Fitting a nanobody to a YbjN domain

How do you cover a patch of oily side chains while also satisfying the polar and charged groups around it? That is the problem posed by this site on the YbjN domain-containing protein from Dysgonomonas capnocytophagoides, where beta strands and loops set aromatic rings and leucines among acids, amides and hydroxyls.

The target sequence: MDILESCINYLTDRNIPVTSNNKGTYFEFEGISFYLVYPFEGGQIIQIFACDVLKLNKRNRTKALWVINKLNCDMNYANIKIGILDFHVLVFSEAVISDESDVGQLSTLTVSMHKAITEIRKQMKRRRGKKRRVIKE

The starting nanobody: EVQLVESGGGLVQPGGSLTLSCAASGFTFSFYTMAWYRQAPGKKRELVAGIMVFGPLYYMDSVKGRFTISRDNAKNSVYLQMNSLRAEDTAVYYCAALYYFGETIDYWGQGTLVTVSS

Predicted complex (target, then binder):
Amino acid sequence: MDILESCINYLTDRNIPVTSNNKGTYFEFEGISFYLVYPFEGGQIIQIFACDVLKLNKRNRTKALWVINKLNCDMNYANIKIGILDFHVLVFSEAVISDESDVGQLSTLTVSMHKAITEIRKQMKRRRGKKRRVIKE
Amino acid sequence: EVQLVESGGGLVQPGGSLTLSCAASGFTFSFYTMAWYRQAPGKKRELVAGIMVFGPLYYMDSVKGRFTISRDNAKNSVYLQMNSLRAEDTAVYYCAALYYFGETIDYWGQGTLVTVSS
Repeated sequence: MDILESCINYLTDRNIPVTSNNKGTYFEFEGISFYLVYPFEGGQIIQIFACDVLKLNKRNRTKALWVINKLNCDMNYANIKIGILDFHVLVFSEAVISDESDVGQLSTLTVSMHKAITEIRKQMKRRRGKKRRVIKE
Repeated sequence: EVQLVESGGGLVQPGGSLTLSCAASGFTFSFYTMAWYRQAPGKKRELVAGIMVFGPLYYMDSVKGRFTISRDNAKNSVYLQMNSLRAEDTAVYYCAALYYFGETIDYWGQGTLVTVSS
């Protein structure tokens, strides 16, 4: 079984186009790019990454770490992970695929990752009203 | 400039051991999946072992239990411990790197020769 090809076919059968080039294999879902990572033929594990979730800096780092920890501890997001590589927040997950029936995990994982990304962005947009009001005035 | 420099190849008797090393420079090592490939004369280059940024590890079937891949991000290095070597392991071994969400190898080393012979 070619796991990457089976995953691509699963998505294209559902009218989700998949791009494969020298930068990777990826698709768009609800405004977010998701990368399929299967670099070692013969393995049973495929990983899914969403990379441009949030860029960390001095001003947002502490809040971002608290938001990431909160979501990683929340069992509603137990099937995905949130991490940091260099100064970028990532959301990622993996699926063990033994046969074609396992490929459906892509849908579940993509939806969970999208929900997590949306929640991260929502939590990071929350500002203290007093501070924002002072800046505007 | 990107460089992947392999070392540790040589002549060894069947049943012997070697440790290959690959020192990387010119890119952010912790962002890259690292792999060892090998190519025997007259054969296509084949993947031997791989280590992804966040795991998992991969080994070709013929080397499972005999070879161990590891990486040290502080030293920008990846290693291949080869035990119980066989004549069929004779090849030029190449270090390779690809970006963590990439599909194709971005960088190749120059190779180091391993010869397993009586």

The structures here are computed, and every effect on binding comes from a calculation rather than an experiment. Each mutant is made from the best design so far and compared with it. Mutations are always in the nanobody, and residues are numbered sequentially along each chain, with no antibody numbering scheme.

The first mutation is E103->R in CDR3, where the glutamate lies against target G24 and hydrogen-bonds to target T25. The predicted effect is positive, and the mutation is kept. Arginine stays against G24 but bonds to target S20 instead. Its longer reach and hydrogen-bond donors may suit this polar stretch better.

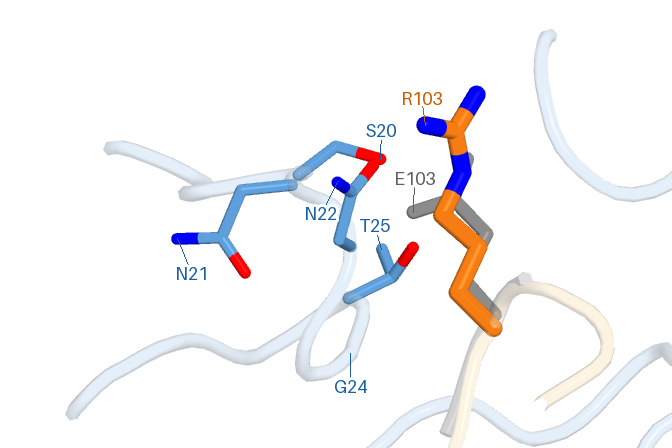
E103->R near target S20, G24 and T25, with the old side chain gray, the new one orange and target residues blue. Dashes in these pictures mark polar contacts in a single prediction; the text counts only contacts that most of the models share.

In CDR2, P56->W replaces a proline that rests on target I45. Predicted binding is about the same, so proline stays. Tryptophan contacts target Q47, F92 and E94, and nanobody F54 reaches target G83 and I84, but the backbone of nanobody G55 loses its hydrogen bond to Q47. The gains and losses may cancel.

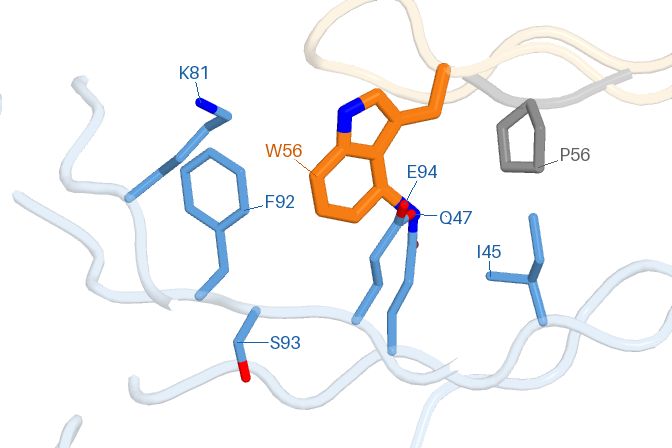
P56->W with target I45, Q47, F92 and E94.

T33->L changes a CDR1 threonine that sits against target F40. This is predicted to weaken binding, and it is dropped. Leucine touches both P39 and F40 on the target, while nanobody G55 again loses its hydrogen bond. A larger side chain here may nudge the neighboring loop out of place, despite adding contact.

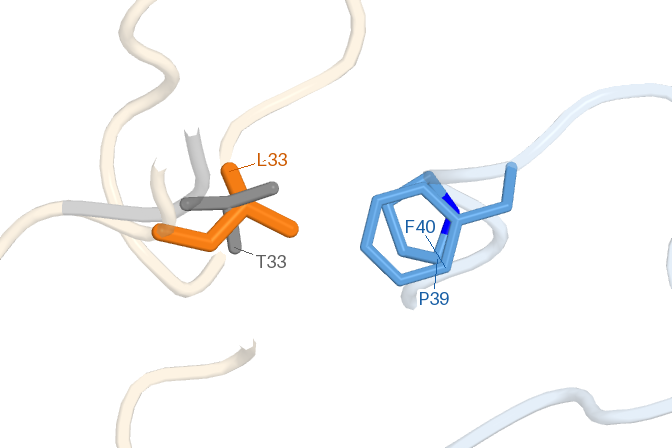
T33->L beside target P39 and F40.

Back in CDR3, F101->L alters a ring that meets target Y35 and C51. The mutant is predicted to bind more strongly and becomes the best design so far. Leucine contacts target Y35 and F49. Nanobody Y100 leaves C51, and nanobody R103 trades its bond to target S20 for contact with target L4. The smaller, branched side chain may fit more easily among the target's rings.

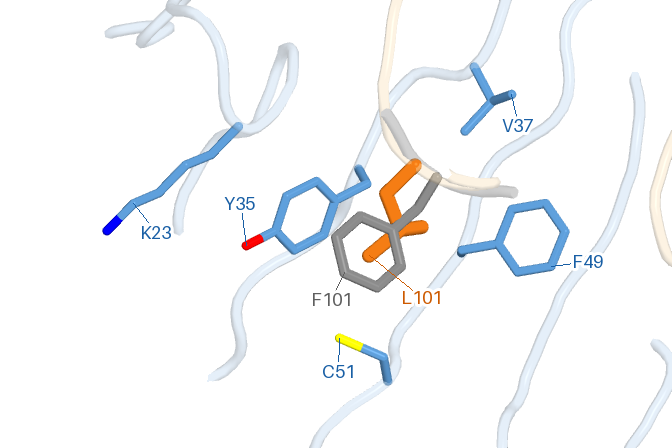
F101->L among target Y35, V37, F49 and C51.

F31->Y adds a hydroxyl to a CDR1 ring lying on target L85 and D86. The predicted effect is neutral, and phenylalanine is retained. Tyrosine keeps those contacts and hydrogen-bonds to D86. That bond may only repay the cost of taking both groups away from water.

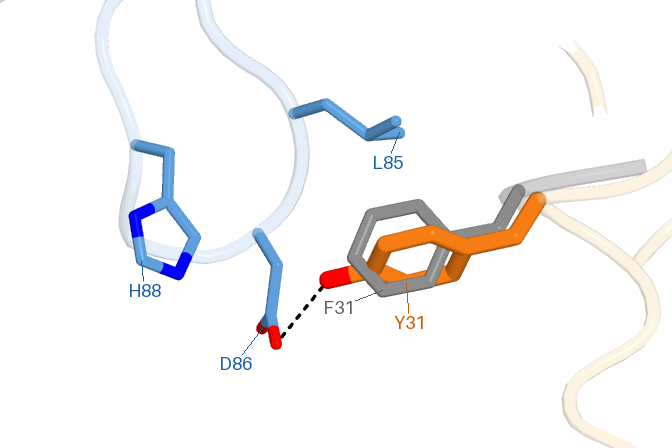
F31->Y with target L85, D86 and H88.

Nanobody F54, in CDR2, sits on the hydrophobic patch formed by target F49, L90 and F92. With F54->I, predicted binding hardly changes, so the ring stays. Isoleucine keeps F49 and F92 but not L90, and its backbone takes over nanobody G55's hydrogen bond to target Q47. An aliphatic side chain apparently covers enough of this patch.

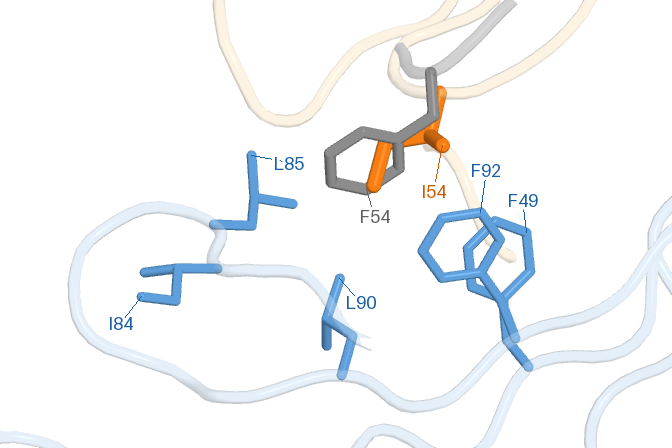
F54->I facing target F49, L85, L90 and F92.

Y100->L replaces a CDR3 tyrosine that spans target F49, L85 and L90. It makes no clear difference to predicted binding and is set aside. Leucine holds only F49, while nanobody R103 regains its bond to target S20. Either that compensates, or the ring's wider reach contributes little.

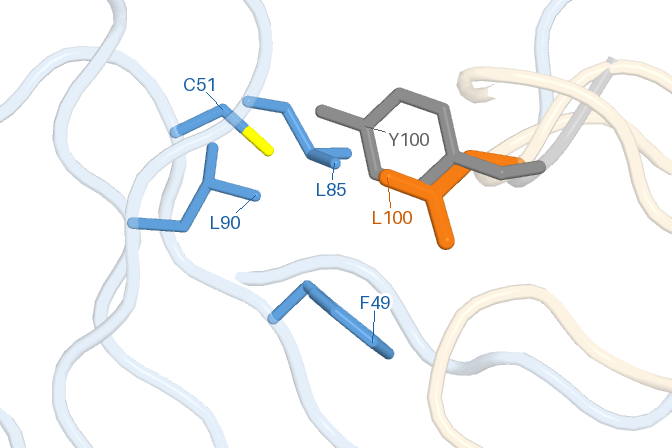
Y100->L with target F49, C51, L85 and L90.

I51->E puts a charge at a CDR2 position that only grazes target F40. Binding is expected to stay level, and isoleucine remains. Glutamate is just as peripheral, although nanobody A35 now meets F40 and the R103 bond to target S20 returns. The charge is probably tolerated because it lies outside the main contact surface.

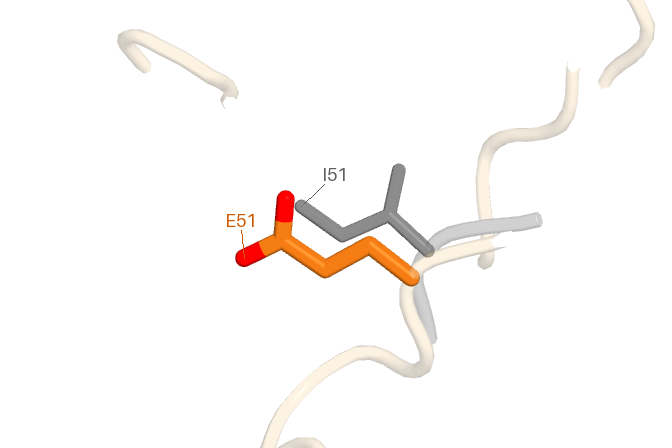
I51->E, with no target residue close enough to be drawn.

F31->S removes the CDR1 ring from its place on target L85 and D86. The prediction is essentially unchanged, and the mutation is not carried forward. Serine scarcely reaches either residue. Since phenylalanine, tyrosine and serine all fare alike, this contact seems to bear little load.

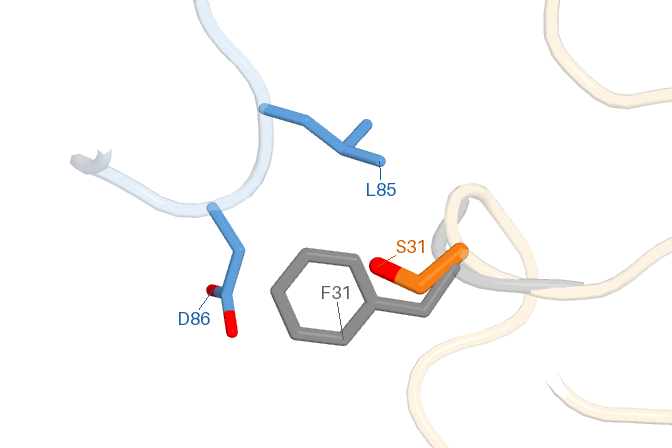
F31->S beside target L85 and D86.

The next mutant combines G50->I in CDR2 with G102->E in CDR3. The first glycine brushes target F40, and the second has only marginal contact with target K23 and G24. The predicted effect is strongly negative, so both glycines stay. I50 now presses on F40, which loses contact with nanobody T33 and M52, and E102 lies against K23 without forming a salt bridge. Isoleucine may push F40 from its seat, or either loop may need glycine's flexibility. The two mutations cannot be judged separately.

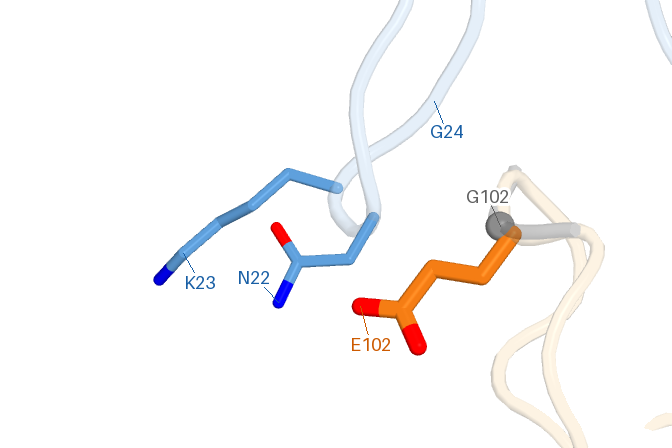
G102->E near target N22, K23 and G24.

S30->V changes a CDR1 serine at the fringe of target L85. Predicted binding holds steady, and serine is left in place. Valine only skims target L85 and D86, so its added hydrophobic surface probably has little to bury itself against.

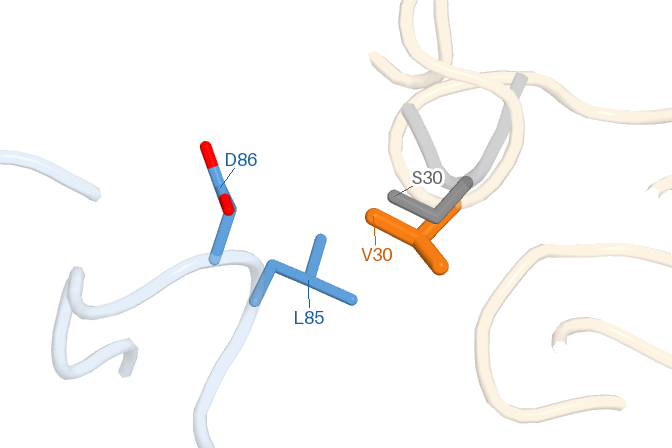
S30->V with target L85 and D86.

I51->Y tries an aromatic ring in place of the CDR2 isoleucine that grazes target F40. The predicted effect is negligible, and the best design so far stands. Tyrosine hardly touches F40 either, and nanobody A35 meets it just as in the glutamate mutant. Similar results from such different side chains suggest that the target barely senses this position.

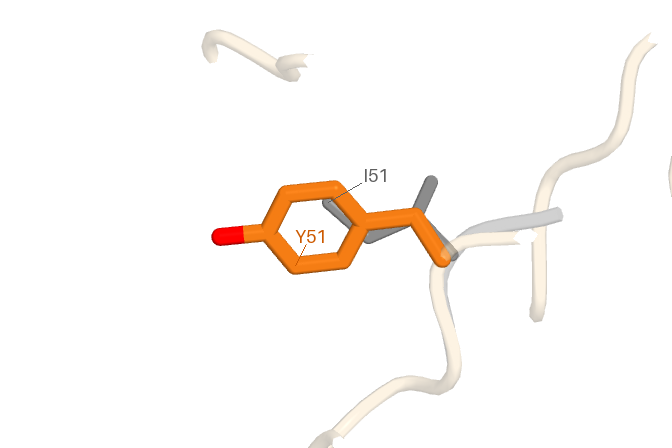
I51->Y, with no target residue near enough to appear.

P56->R exchanges the CDR2 proline on target I45 for a long, positively charged side chain. The mutation is predicted to strengthen binding and is carried forward. Arginine keeps I45 and forms a salt bridge with target E94. Nanobody F54 gains target G83 and I84, and nanobody G55 loses its bond to target Q47. Those same shifts came with tryptophan to no net benefit, so the likely advantage is pairing with E94 while still covering I45.

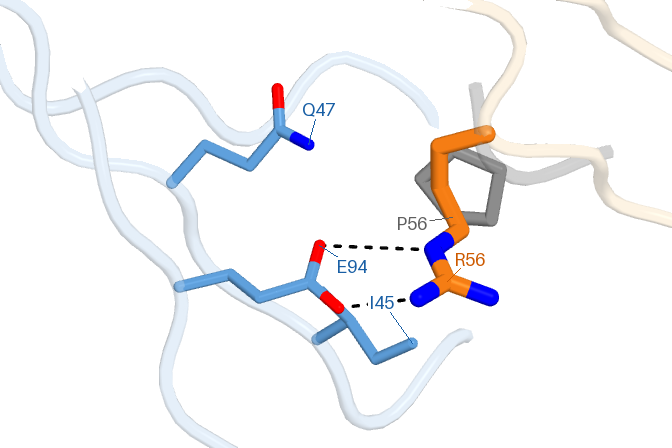
P56->R with target I45, Q47 and E94.

M52->A and I105->Y arrive together. The CDR2 methionine contacts target P39, F40 and Q47, whereas the CDR3 isoleucine has no consistent partner. Their joint predicted effect is positive, and both are kept. Alanine touches only F40, and tyrosine hydrogen-bonds to the backbone of P39. Nanobody L47 also gains contact with target E41, whose backbone bonds to nanobody Y58. Less bulk and a new polar anchor may help this target loop settle, though neither mutation can be credited alone.

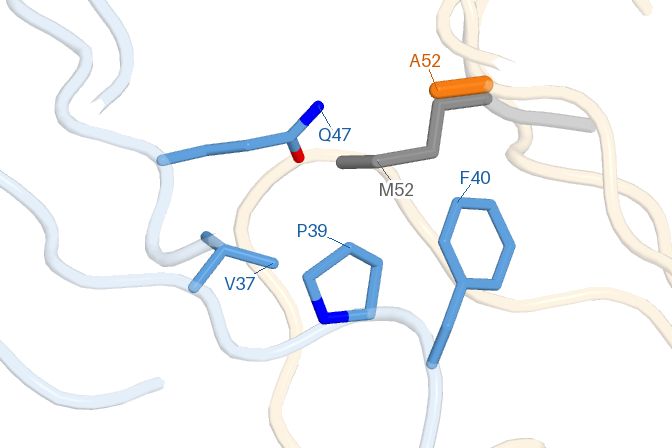
M52->A near target V37, P39, F40 and Q47.

F54->M replaces the CDR2 ring, which by now contacts target F49, G83, I84, L85, L90 and F92. Predicted binding is much the same, and phenylalanine stays. Methionine retains only L90 and F92, and nanobody V53, R56 and Y58 also give up interactions. The contacts do not explain why these losses cost so little.

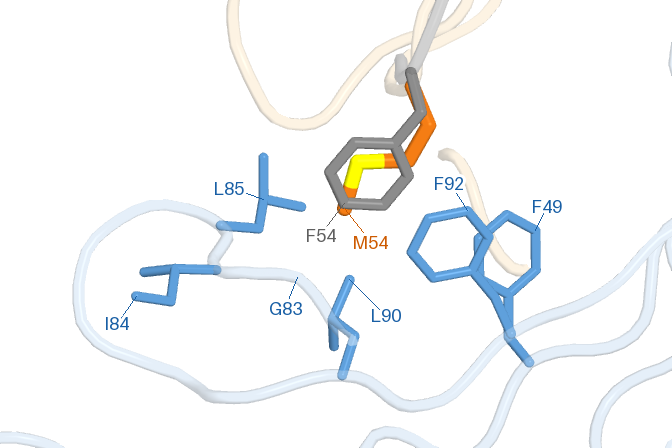
F54->M among target F49, G83, I84, L85, L90 and F92.

The best design overall carries M52->A, P56->R, F101->L, E103->R and I105->Y. It is predicted to bind far better than the starting nanobody, and its interface is modelled with confidence.

Its sequence: EVQLVESGGGLVQPGGSLTLSCAASGFTFSFYTMAWYRQAPGKKRELVAGIAVFGRLYYMDSVKGRFTISRDNAKNSVYLQMNSLRAEDTAVYYCAALYYLGRTYDYWGQGTLVTVSS

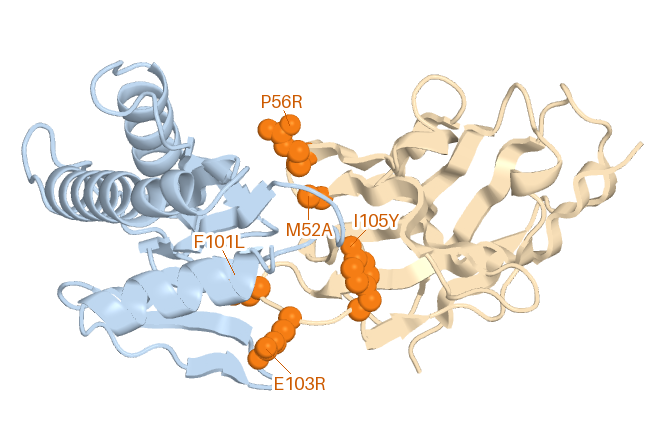
The final complex, with the target pale blue, the nanobody pale orange and the side chains that differ from the start as orange spheres.

For this target, the predictions favor a hydrophobic center with well-placed polar partners around it. Nanobody V53, F54, Y100 and L101 cover the patch around target Y35, F49, L85, L90 and F92. No single ring tested there appears essential: leucine is preferred at 101, and nonaromatic hydrophobic residues are tolerated at 54 or 100. Around that center, the predictions favor arginine at 56 to pair with target E94, and arginine over glutamate at 103, near target S20.

The target loop from P39 to E41 is the other anchor, held by nanobody T33, L47, A52, Y58, L98 and Y105. Here the predictions favor a small residue at 52 together with a tyrosine at 105 that bonds to the target backbone. They disfavor leucine at 33 and, much more strongly, the combination of isoleucine at 50 and glutamate at 102, which suggests leaving room for target F40. Nanobody positions 30, 31 and 51 accept every replacement tried, with little predicted gain or loss.